Interviewer: A loop tyrosine stands out at this site on the target, an ABC transporter ATP-binding protein. The target sequence is: MTQTVLKISGLKVAYGGIQAVKGIDLEIRDGELVTLIGANGAGKTTTMKAITGLQGWASGDVEYMGKSIKGVPSYALLKQGLAMVPEGRGVFARMTITENLQMGAYTRNDDAGIKADVERMFGIFPRLKERANQLAGTMSGGEQQMLAMARALMSQPKVLLLDEPSMGLSPIMVEKIFEVVRDISAQGVTVLLVEQNARLALQAAHRGYVMESGLITMSGDAKQMLDDPKVRAAYLGE

The starting binder, a nanobody numbered sequentially along its chain, is: DVQLQESGGGLVQAGGSLRLSCAASGSIVLIFLMGWWRQAPGKEREFVARIRNDGKMALADSVKGRFTISIDSAENTLALQMNRLKPEDTAVYYCFAFDFLEYWGQGTQVTVSS

Backbone model:
Amino acid sequence: MTQTVLKISGLKVAYGGIQAVKGIDLEIRDGELVTLIGANGAGKTTTMKAITGLQGWASGDVEYMGKSIKGVPSYALLKQGLAMVPEGRGVFARMTITENLQMGAYTRNDDAGIKADVERMFGIFPRLKERANQLAGTMSGGEQQMLAMARALMSQPKVLLLDEPSMGLSPIMVEKIFEVVRDISAQGVTVLLVEQNARLALQAAHRGYVMESGLITMSGDAKQMLDDPKVRAAYLGE
Amino acid sequence: DVQLQESGGGLVQAGGSLRLSCAASGSIVLIFLMGWWRQAPGKEREFVARIRNDGKMALADSVKGRFTISIDSAENTLALQMNRLKPEDTAVYYCFAFDFLEYWGQGTQVTVSS
């Protein structure tokens, strides 16, 4: 039986008097690639912050690996195999590419394994190898996004959260990002992919959730959603 | 969002000591990883020291035996104790923190005169 590894139940998140998340339910099972799609401001980033413990919530619950994370500090979730690639690339711009990758192994003590994984990242992301001694801040946005993903993988995550990884990138880099996301998922890593690009996100995912104005308005099998007339009309430009 | 504020920089003679502090807007013991980087004029940025909230630490080879990194939970600060300072230690020292997101301070100047 495929076990649920992330479960959101009735989650509400407010900033003062404004409810950013208005009561949502979402579930991710072990080994799934699930996407959460929606427009900017729908509540996607707030949901990601609740999952990582960076943002408290007003009501409802978030469970990680079958246990509520209420009151659990963010660092404890990092130690339990949760990783996030935040919106805005999230690289250490004042560190080299190699240094960024090594920082991704912050939970690890296995020097030989860390070294091997740096080489594996260079295999997946050849552009990073070419620039291994360059400062991350001097790279293009697409290259920084690749580095942010590679750095997150260095922690050997059980669950990987991706917050709009394709935002603002060239079409070539968008395709490469989704290729990597599919490869990560095929290796058995559980992924929550937050995206505005509904077509590419649903093409990559097993299941999808549509978020609008703080609420989940649709969900289901990603392939069925791609063929759903309501989804096509509202989110795929048809 | 975590905000970081460095203090304790200044001018010191070679062989002297200086203690840098970095205050965090939230509880420092809840931040996964903190540390110090420095940048000398005309040079690339250089790692100095880091500490995890479980006490695991690393220091750059150039400062081992002279610098000590610690968390002072009573003061809610990250500290860098710098002993036997050399002119080569002259730099702007930056506090940083990481907990899913990256945070940097504004930097504090340390000048070591011969």

How do they meet?

Designer: That tyrosine, Tyr106, touches all three of the binder's CDR loops. Binder Phe100 rests in a largely hydrophobic patch around target Leu54 and Met84, while CDR2 faces target Lys79. Every structure and binding outcome here is computed rather than measured.

Interviewer: What does p.Leu101Tyr do in CDR3?

Designer: Predicted affinity rises. Leucine touches target Leu54 and Pro86; tyrosine keeps both and reaches Met84, so the larger ring probably covers this nonpolar surface more fully. This becomes the best design so far.

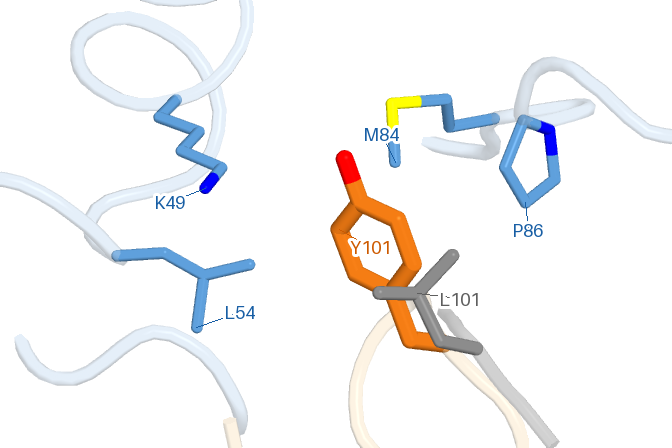
The p.Leu101Tyr substitution near target Lys49, Leu54, Met84 and Pro86, with the old side chain gray, the new one orange and target residues blue. These views use one predicted model apiece and draw its polar contacts as dashes; the description keeps to bonds found in a majority of the models.

Interviewer: And p.Asn53Leu, in CDR2?

Designer: It brings a large predicted loss and is dropped. Either side chain lies against target Tyr75, while elsewhere binder Phe32 loses target Leu78 and binder Phe96 loses target Phe92. Leucine gives up a polar amide without finding a new partner, though the contacts don't fully explain the size of the loss.

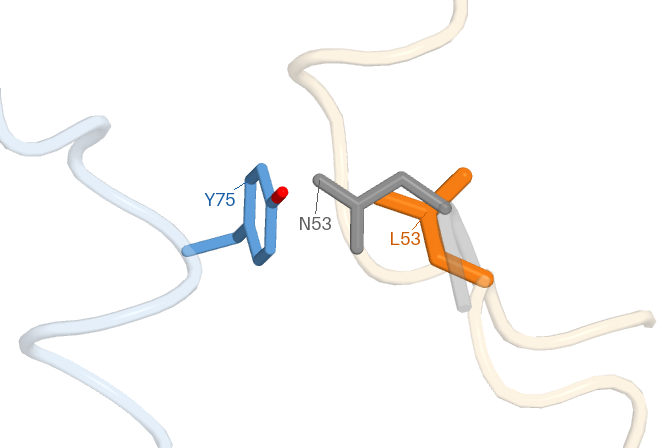
The p.Asn53Leu substitution beside target Tyr75.

Interviewer: How about p.Ile31Leu in CDR1 with p.Arg52Asp in CDR2?

Designer: Predicted affinity is higher, and both carry forward. Binder Leu31 grazes target Tyr75, where isoleucine had no stable contact. Binder Arg52 sat near the similarly positive target Lys79; aspartate removes that pairing and lies against target Tyr106. Binder Asn53 also gains a hydrogen bond to Lys79. Relief of charge repulsion is a plausible cause, but the two substitutions aren't separated.

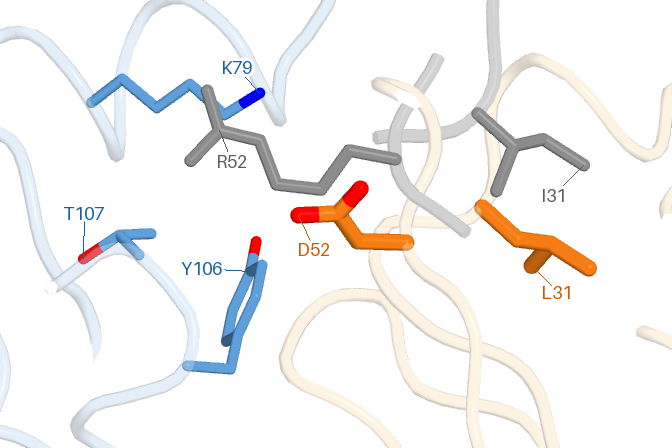
The p.Arg52Asp and p.Ile31Leu substitutions, with target Lys79, Tyr106 and Thr107.

Interviewer: What does p.Asn53Leu do on this new background?

Designer: Predicted affinity falls sharply, so asparagine stays. Leucine keeps the contact with target Tyr75 but cannot hydrogen-bond to target Lys79. That bond can't be the whole story, since leucine also fares badly in the earlier background, which lacks it. A small polar side chain may simply suit this spot better.

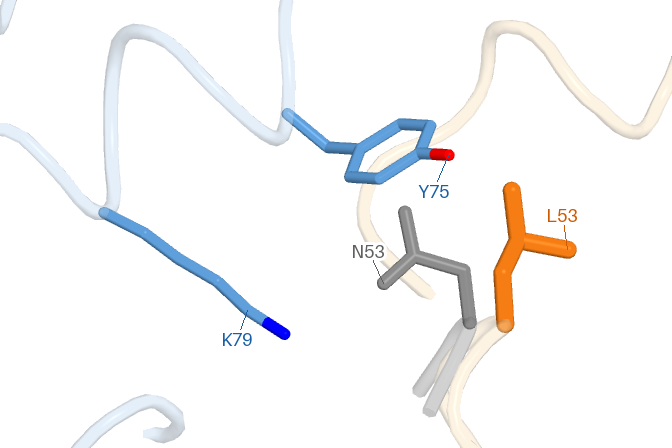
The p.Asn53Leu substitution with target Tyr75 and Lys79.

Interviewer: What about p.Leu31Lys and p.Phe32Ile, both in CDR1?

Designer: The pair is computed to be strongly unfavorable and isn't kept. Lysine, like leucine, only brushes target Tyr75. Isoleucine retains the phenylalanine's contacts with target Ser74, Tyr75 and Leu78, and adds Tyr106, including a hydrogen bond from its own backbone. However, binder Asn53 loses its bond to target Lys79, and binder Glu102 leaves target Val91. The added charge or the missing ring could be responsible.

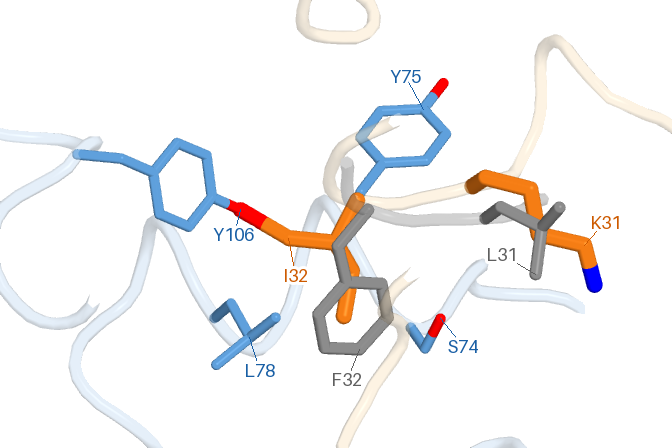
The p.Phe32Ile and p.Leu31Lys substitutions, with target Ser74, Tyr75, Leu78 and Tyr106.

Interviewer: In CDR2, what comes of p.Arg50Phe with p.Asp54Asn?

Designer: Predicted affinity is lower, and both are set aside. Phenylalanine keeps the arginine's contact with target Met103 and adds Tyr106. Neutral asparagine, though, trades the aspartate's salt bridge with target Lys79 for a faint touch, and binder Lys56 loses its hydrogen bonds to the target backbone at Tyr106 and Arg108. Those polar losses may outweigh the extra packing.

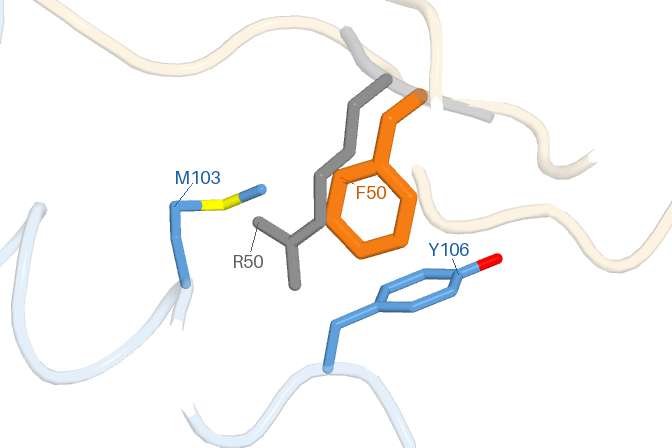
The p.Arg50Phe substitution with target Met103 and Tyr106.

Interviewer: And p.Phe96Asn with p.Tyr101Arg, in CDR3?

Designer: Together they are predicted to diminish binding, so neither is retained. Binder Phe96 lay against target Phe92, Met95 and Met103, whereas asparagine finds no lasting partner. Arginine abandons the tyrosine's contacts with target Lys49, Leu54 and Pro86, and just skims Phe92. Both replace a ring with a polar group at a mostly nonpolar surface, so either could contribute.

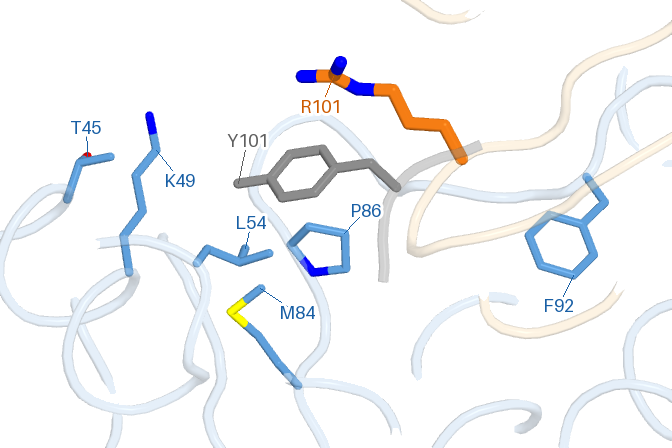
The p.Tyr101Arg substitution with target Thr45, Lys49, Leu54, Met84, Pro86 and Phe92.

Interviewer: How does p.Phe32Trp in CDR1 fare with p.Tyr101Glu in CDR3?

Designer: Predicted affinity falls steeply, and the design is discarded. Its position on the target is too uncertain to describe new contacts. Tryptophan might crowd target Ser74, Tyr75 and Leu78, where the phenylalanine fits, or glutamate's charge might sit poorly by target Leu54 and Pro86.

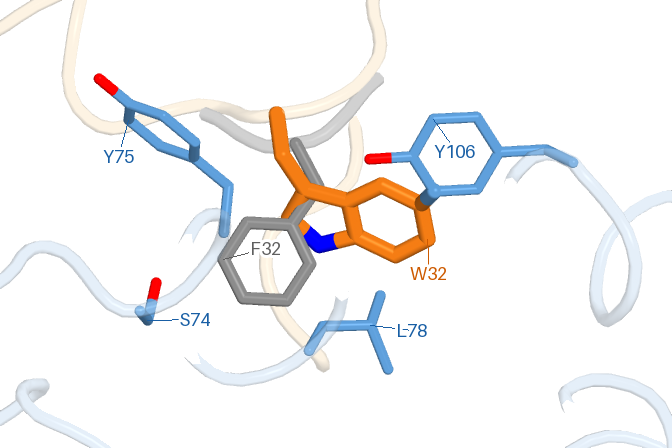
The p.Phe32Trp substitution with target Ser74, Tyr75, Leu78 and Tyr106.

Interviewer: What does p.Leu33Val do in CDR1?

Designer: It gives a predicted gain and becomes the best design so far. Leucine touches target Met103 and Tyr106, and the shorter valine keeps only Tyr106. Yet binder Phe47 and Phe98 now reach Met103, and binder Phe32 reaches Tyr106. Although a few contacts elsewhere lapse, trimming this side chain seems to let the surrounding rings settle closer.

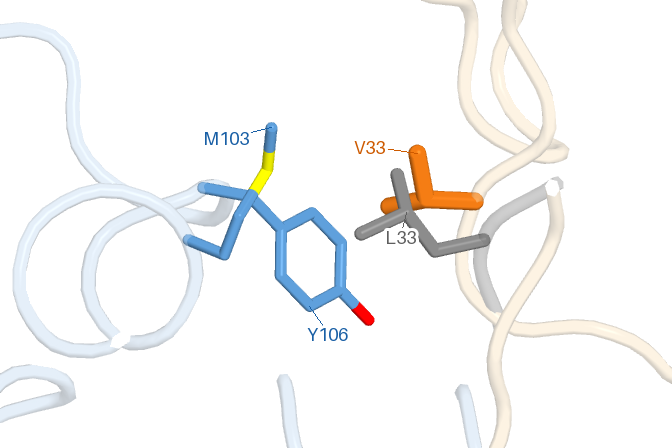
The p.Leu33Val substitution with target Met103 and Tyr106.

Interviewer: And p.Leu30Phe with p.Val33Ile, in the same loop?

Designer: Predicted affinity is much lower, so the pair is dropped. Phenylalanine rests on target Pro73, which leucine only grazed. Isoleucine adds target Met103 to the valine's Tyr106 contact, but binder Phe47 and Phe98 lose Met103, and binder Asp52 loses the salt bridge it now makes with target Lys79. That fits the idea that bulk at binder position 33 displaces the rings, though Phe30 may share the blame.

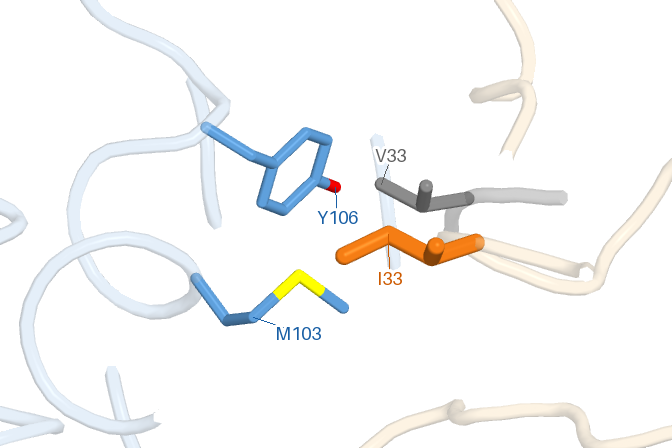
The p.Val33Ile substitution with target Met103 and Tyr106.

Interviewer: What happens with p.Phe100Tyr in CDR3?

Designer: Predicted affinity is essentially unchanged, and phenylalanine stays. Tyrosine keeps target Leu54 and Met84, exchanging Thr52 and Ser74 for Pro86. The patch apparently accepts either ring, with no evident benefit from the hydroxyl.

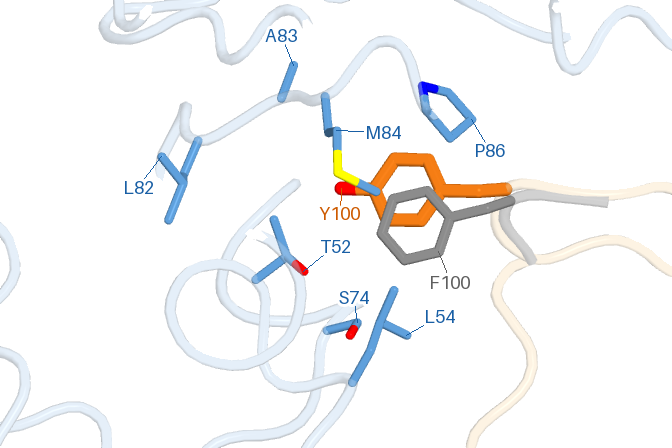
The p.Phe100Tyr substitution among target Thr52, Leu54, Ser74, Leu82, Ala83, Met84 and Pro86.

Interviewer: And p.Val29Ser, in CDR1?

Designer: It is computed to be about neutral and isn't adopted. Valine and serine each make only glancing contact with target Tyr75, so polarity probably matters little this far out.

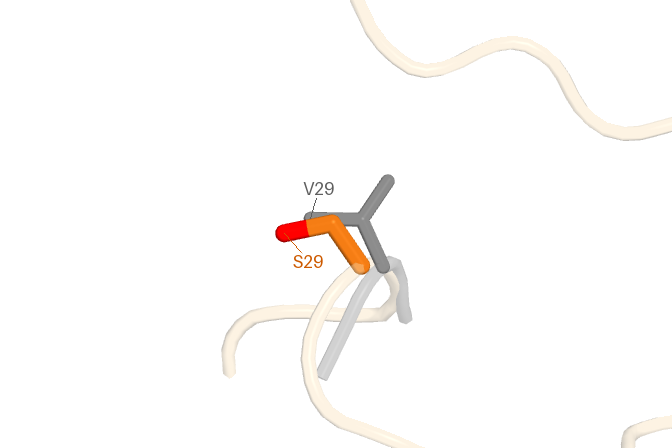
The p.Val29Ser substitution, with no target residue near enough to be drawn.

Interviewer: What does p.Asp52Leu do in CDR2?

Designer: The result is a large predicted loss, so aspartate remains. Leucine still lies against target Tyr106 but cannot form the salt bridge with target Lys79. Binder Lys56 also loses its hydrogen bond to the Tyr106 backbone, and binder Phe47 leaves target Met103. This suggests that negative charge here is useful in itself, beyond the removal of the original arginine.

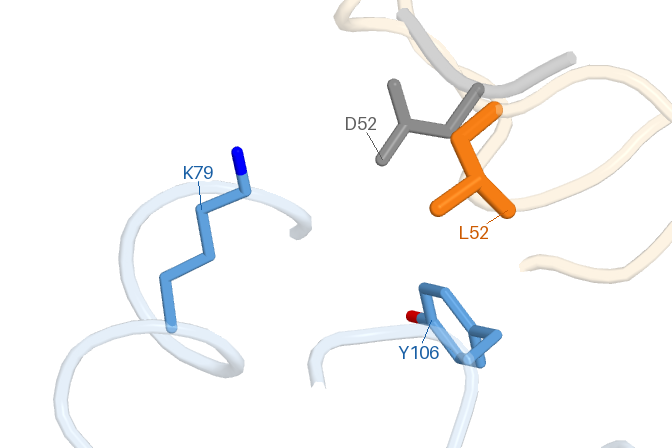
The p.Asp52Leu substitution with target Lys79 and Tyr106.

Interviewer: How about p.Leu30Ile in CDR1?

Designer: Predicted affinity holds about level, and leucine is kept. It brushes target Pro73 and Tyr75, while isoleucine brushes only Tyr75. Such light contacts probably contribute little either way.

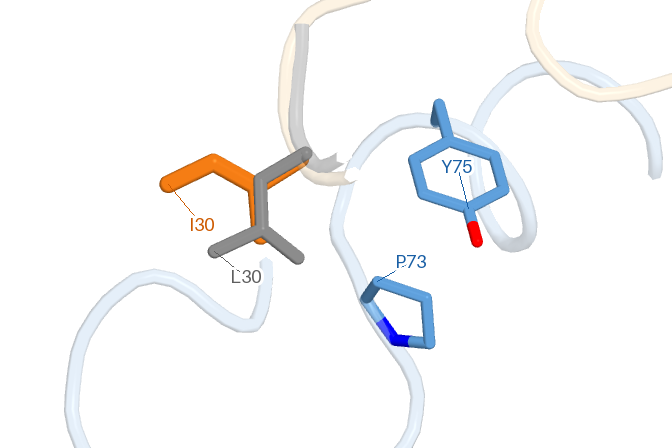
The p.Leu30Ile substitution near target Pro73 and Tyr75.

Interviewer: And p.Phe100Gln, in CDR3?

Designer: It is predicted to diminish binding greatly and is not carried forward. The ring sat among target Thr52, Leu54, Ser74 and Met84; with glutamine, the binder cannot be placed reliably. Since tyrosine is tolerated, the likely problem is losing a broad aromatic surface that a flexible amide can't replace.

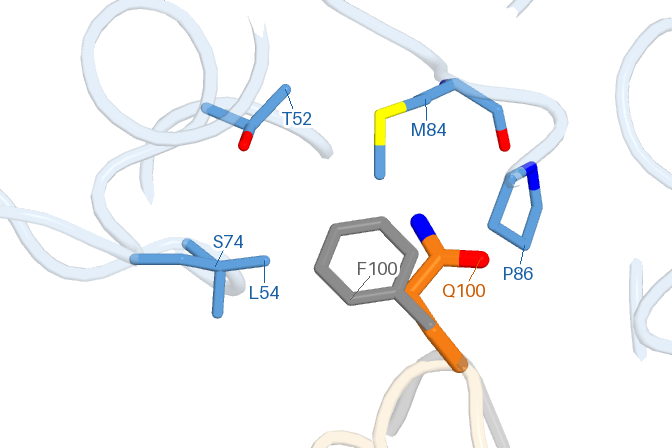
The p.Phe100Gln variant laid onto the earlier design's pose, with target Thr52, Leu54, Ser74, Met84 and Pro86.

Interviewer: What about p.Val33Ala in CDR1 with p.Asp99Tyr in CDR3?

Designer: That combination is computed to be highly unfavorable and is left behind. Valine touched target Tyr106 and aspartate grazed target Phe92, but the new design has no dependable binding arrangement to compare. Alanine may be too small, or tyrosine may disturb the loop beside binder Phe100; their effects can't be told apart.

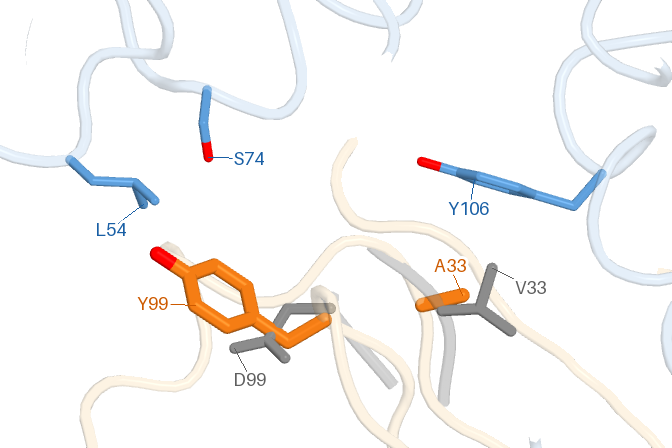
The p.Val33Ala and p.Asp99Tyr substitutions, with target Leu54, Ser74 and Tyr106.

Interviewer: Which design comes out best overall?

Designer: The one combining p.Ile31Leu, p.Leu33Val, p.Arg52Asp and p.Leu101Tyr. Its predicted affinity is much higher than the starting binder's, and its interface is modelled with confidence. Its sequence is: DVQLQESGGGLVQAGGSLRLSCAASGSIVLLFVMGWWRQAPGKEREFVARIDNDGKMALADSVKGRFTISIDSAENTLALQMNRLKPEDTAVYYCFAFDFYEYWGQGTQVTVSS

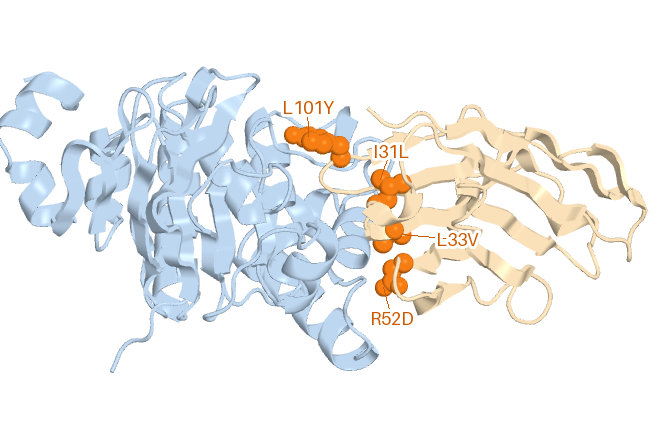
The whole final complex, with the target pale blue, the binder pale orange and side chains that differ from the start as orange spheres.

Interviewer: So what does this target want from a binder?

Designer: The predictions favor aromatic rings on its nonpolar surfaces: phenylalanine or tyrosine at binder position 100 against target Leu54 and Met84, and tyrosine at 101 by target Pro86. Binder Phe47, Phe96 and Phe98 gather around target Met103, with a compact valine at 33 apparently leaving them room while touching target Tyr106. Binder Phe32 spans target Tyr75, Leu78 and Tyr106.

Around target Lys79, they favor acidic and polar partners: binder Asp52, Asn53 and Asp54, with Lys56 hydrogen-bonding to the neighboring target loop. Binder positions 29 and 30 tolerate the modest changes tried singly.

The clearest things to avoid, by these predictions, are leucine at binder position 52 or 53 and glutamine at 100. Designs with a charge at 101, a replacement for Phe32 or Phe96, or a neutralized Asp54 also show predicted losses, but those substitutions all come in pairs, so the warnings are less certain.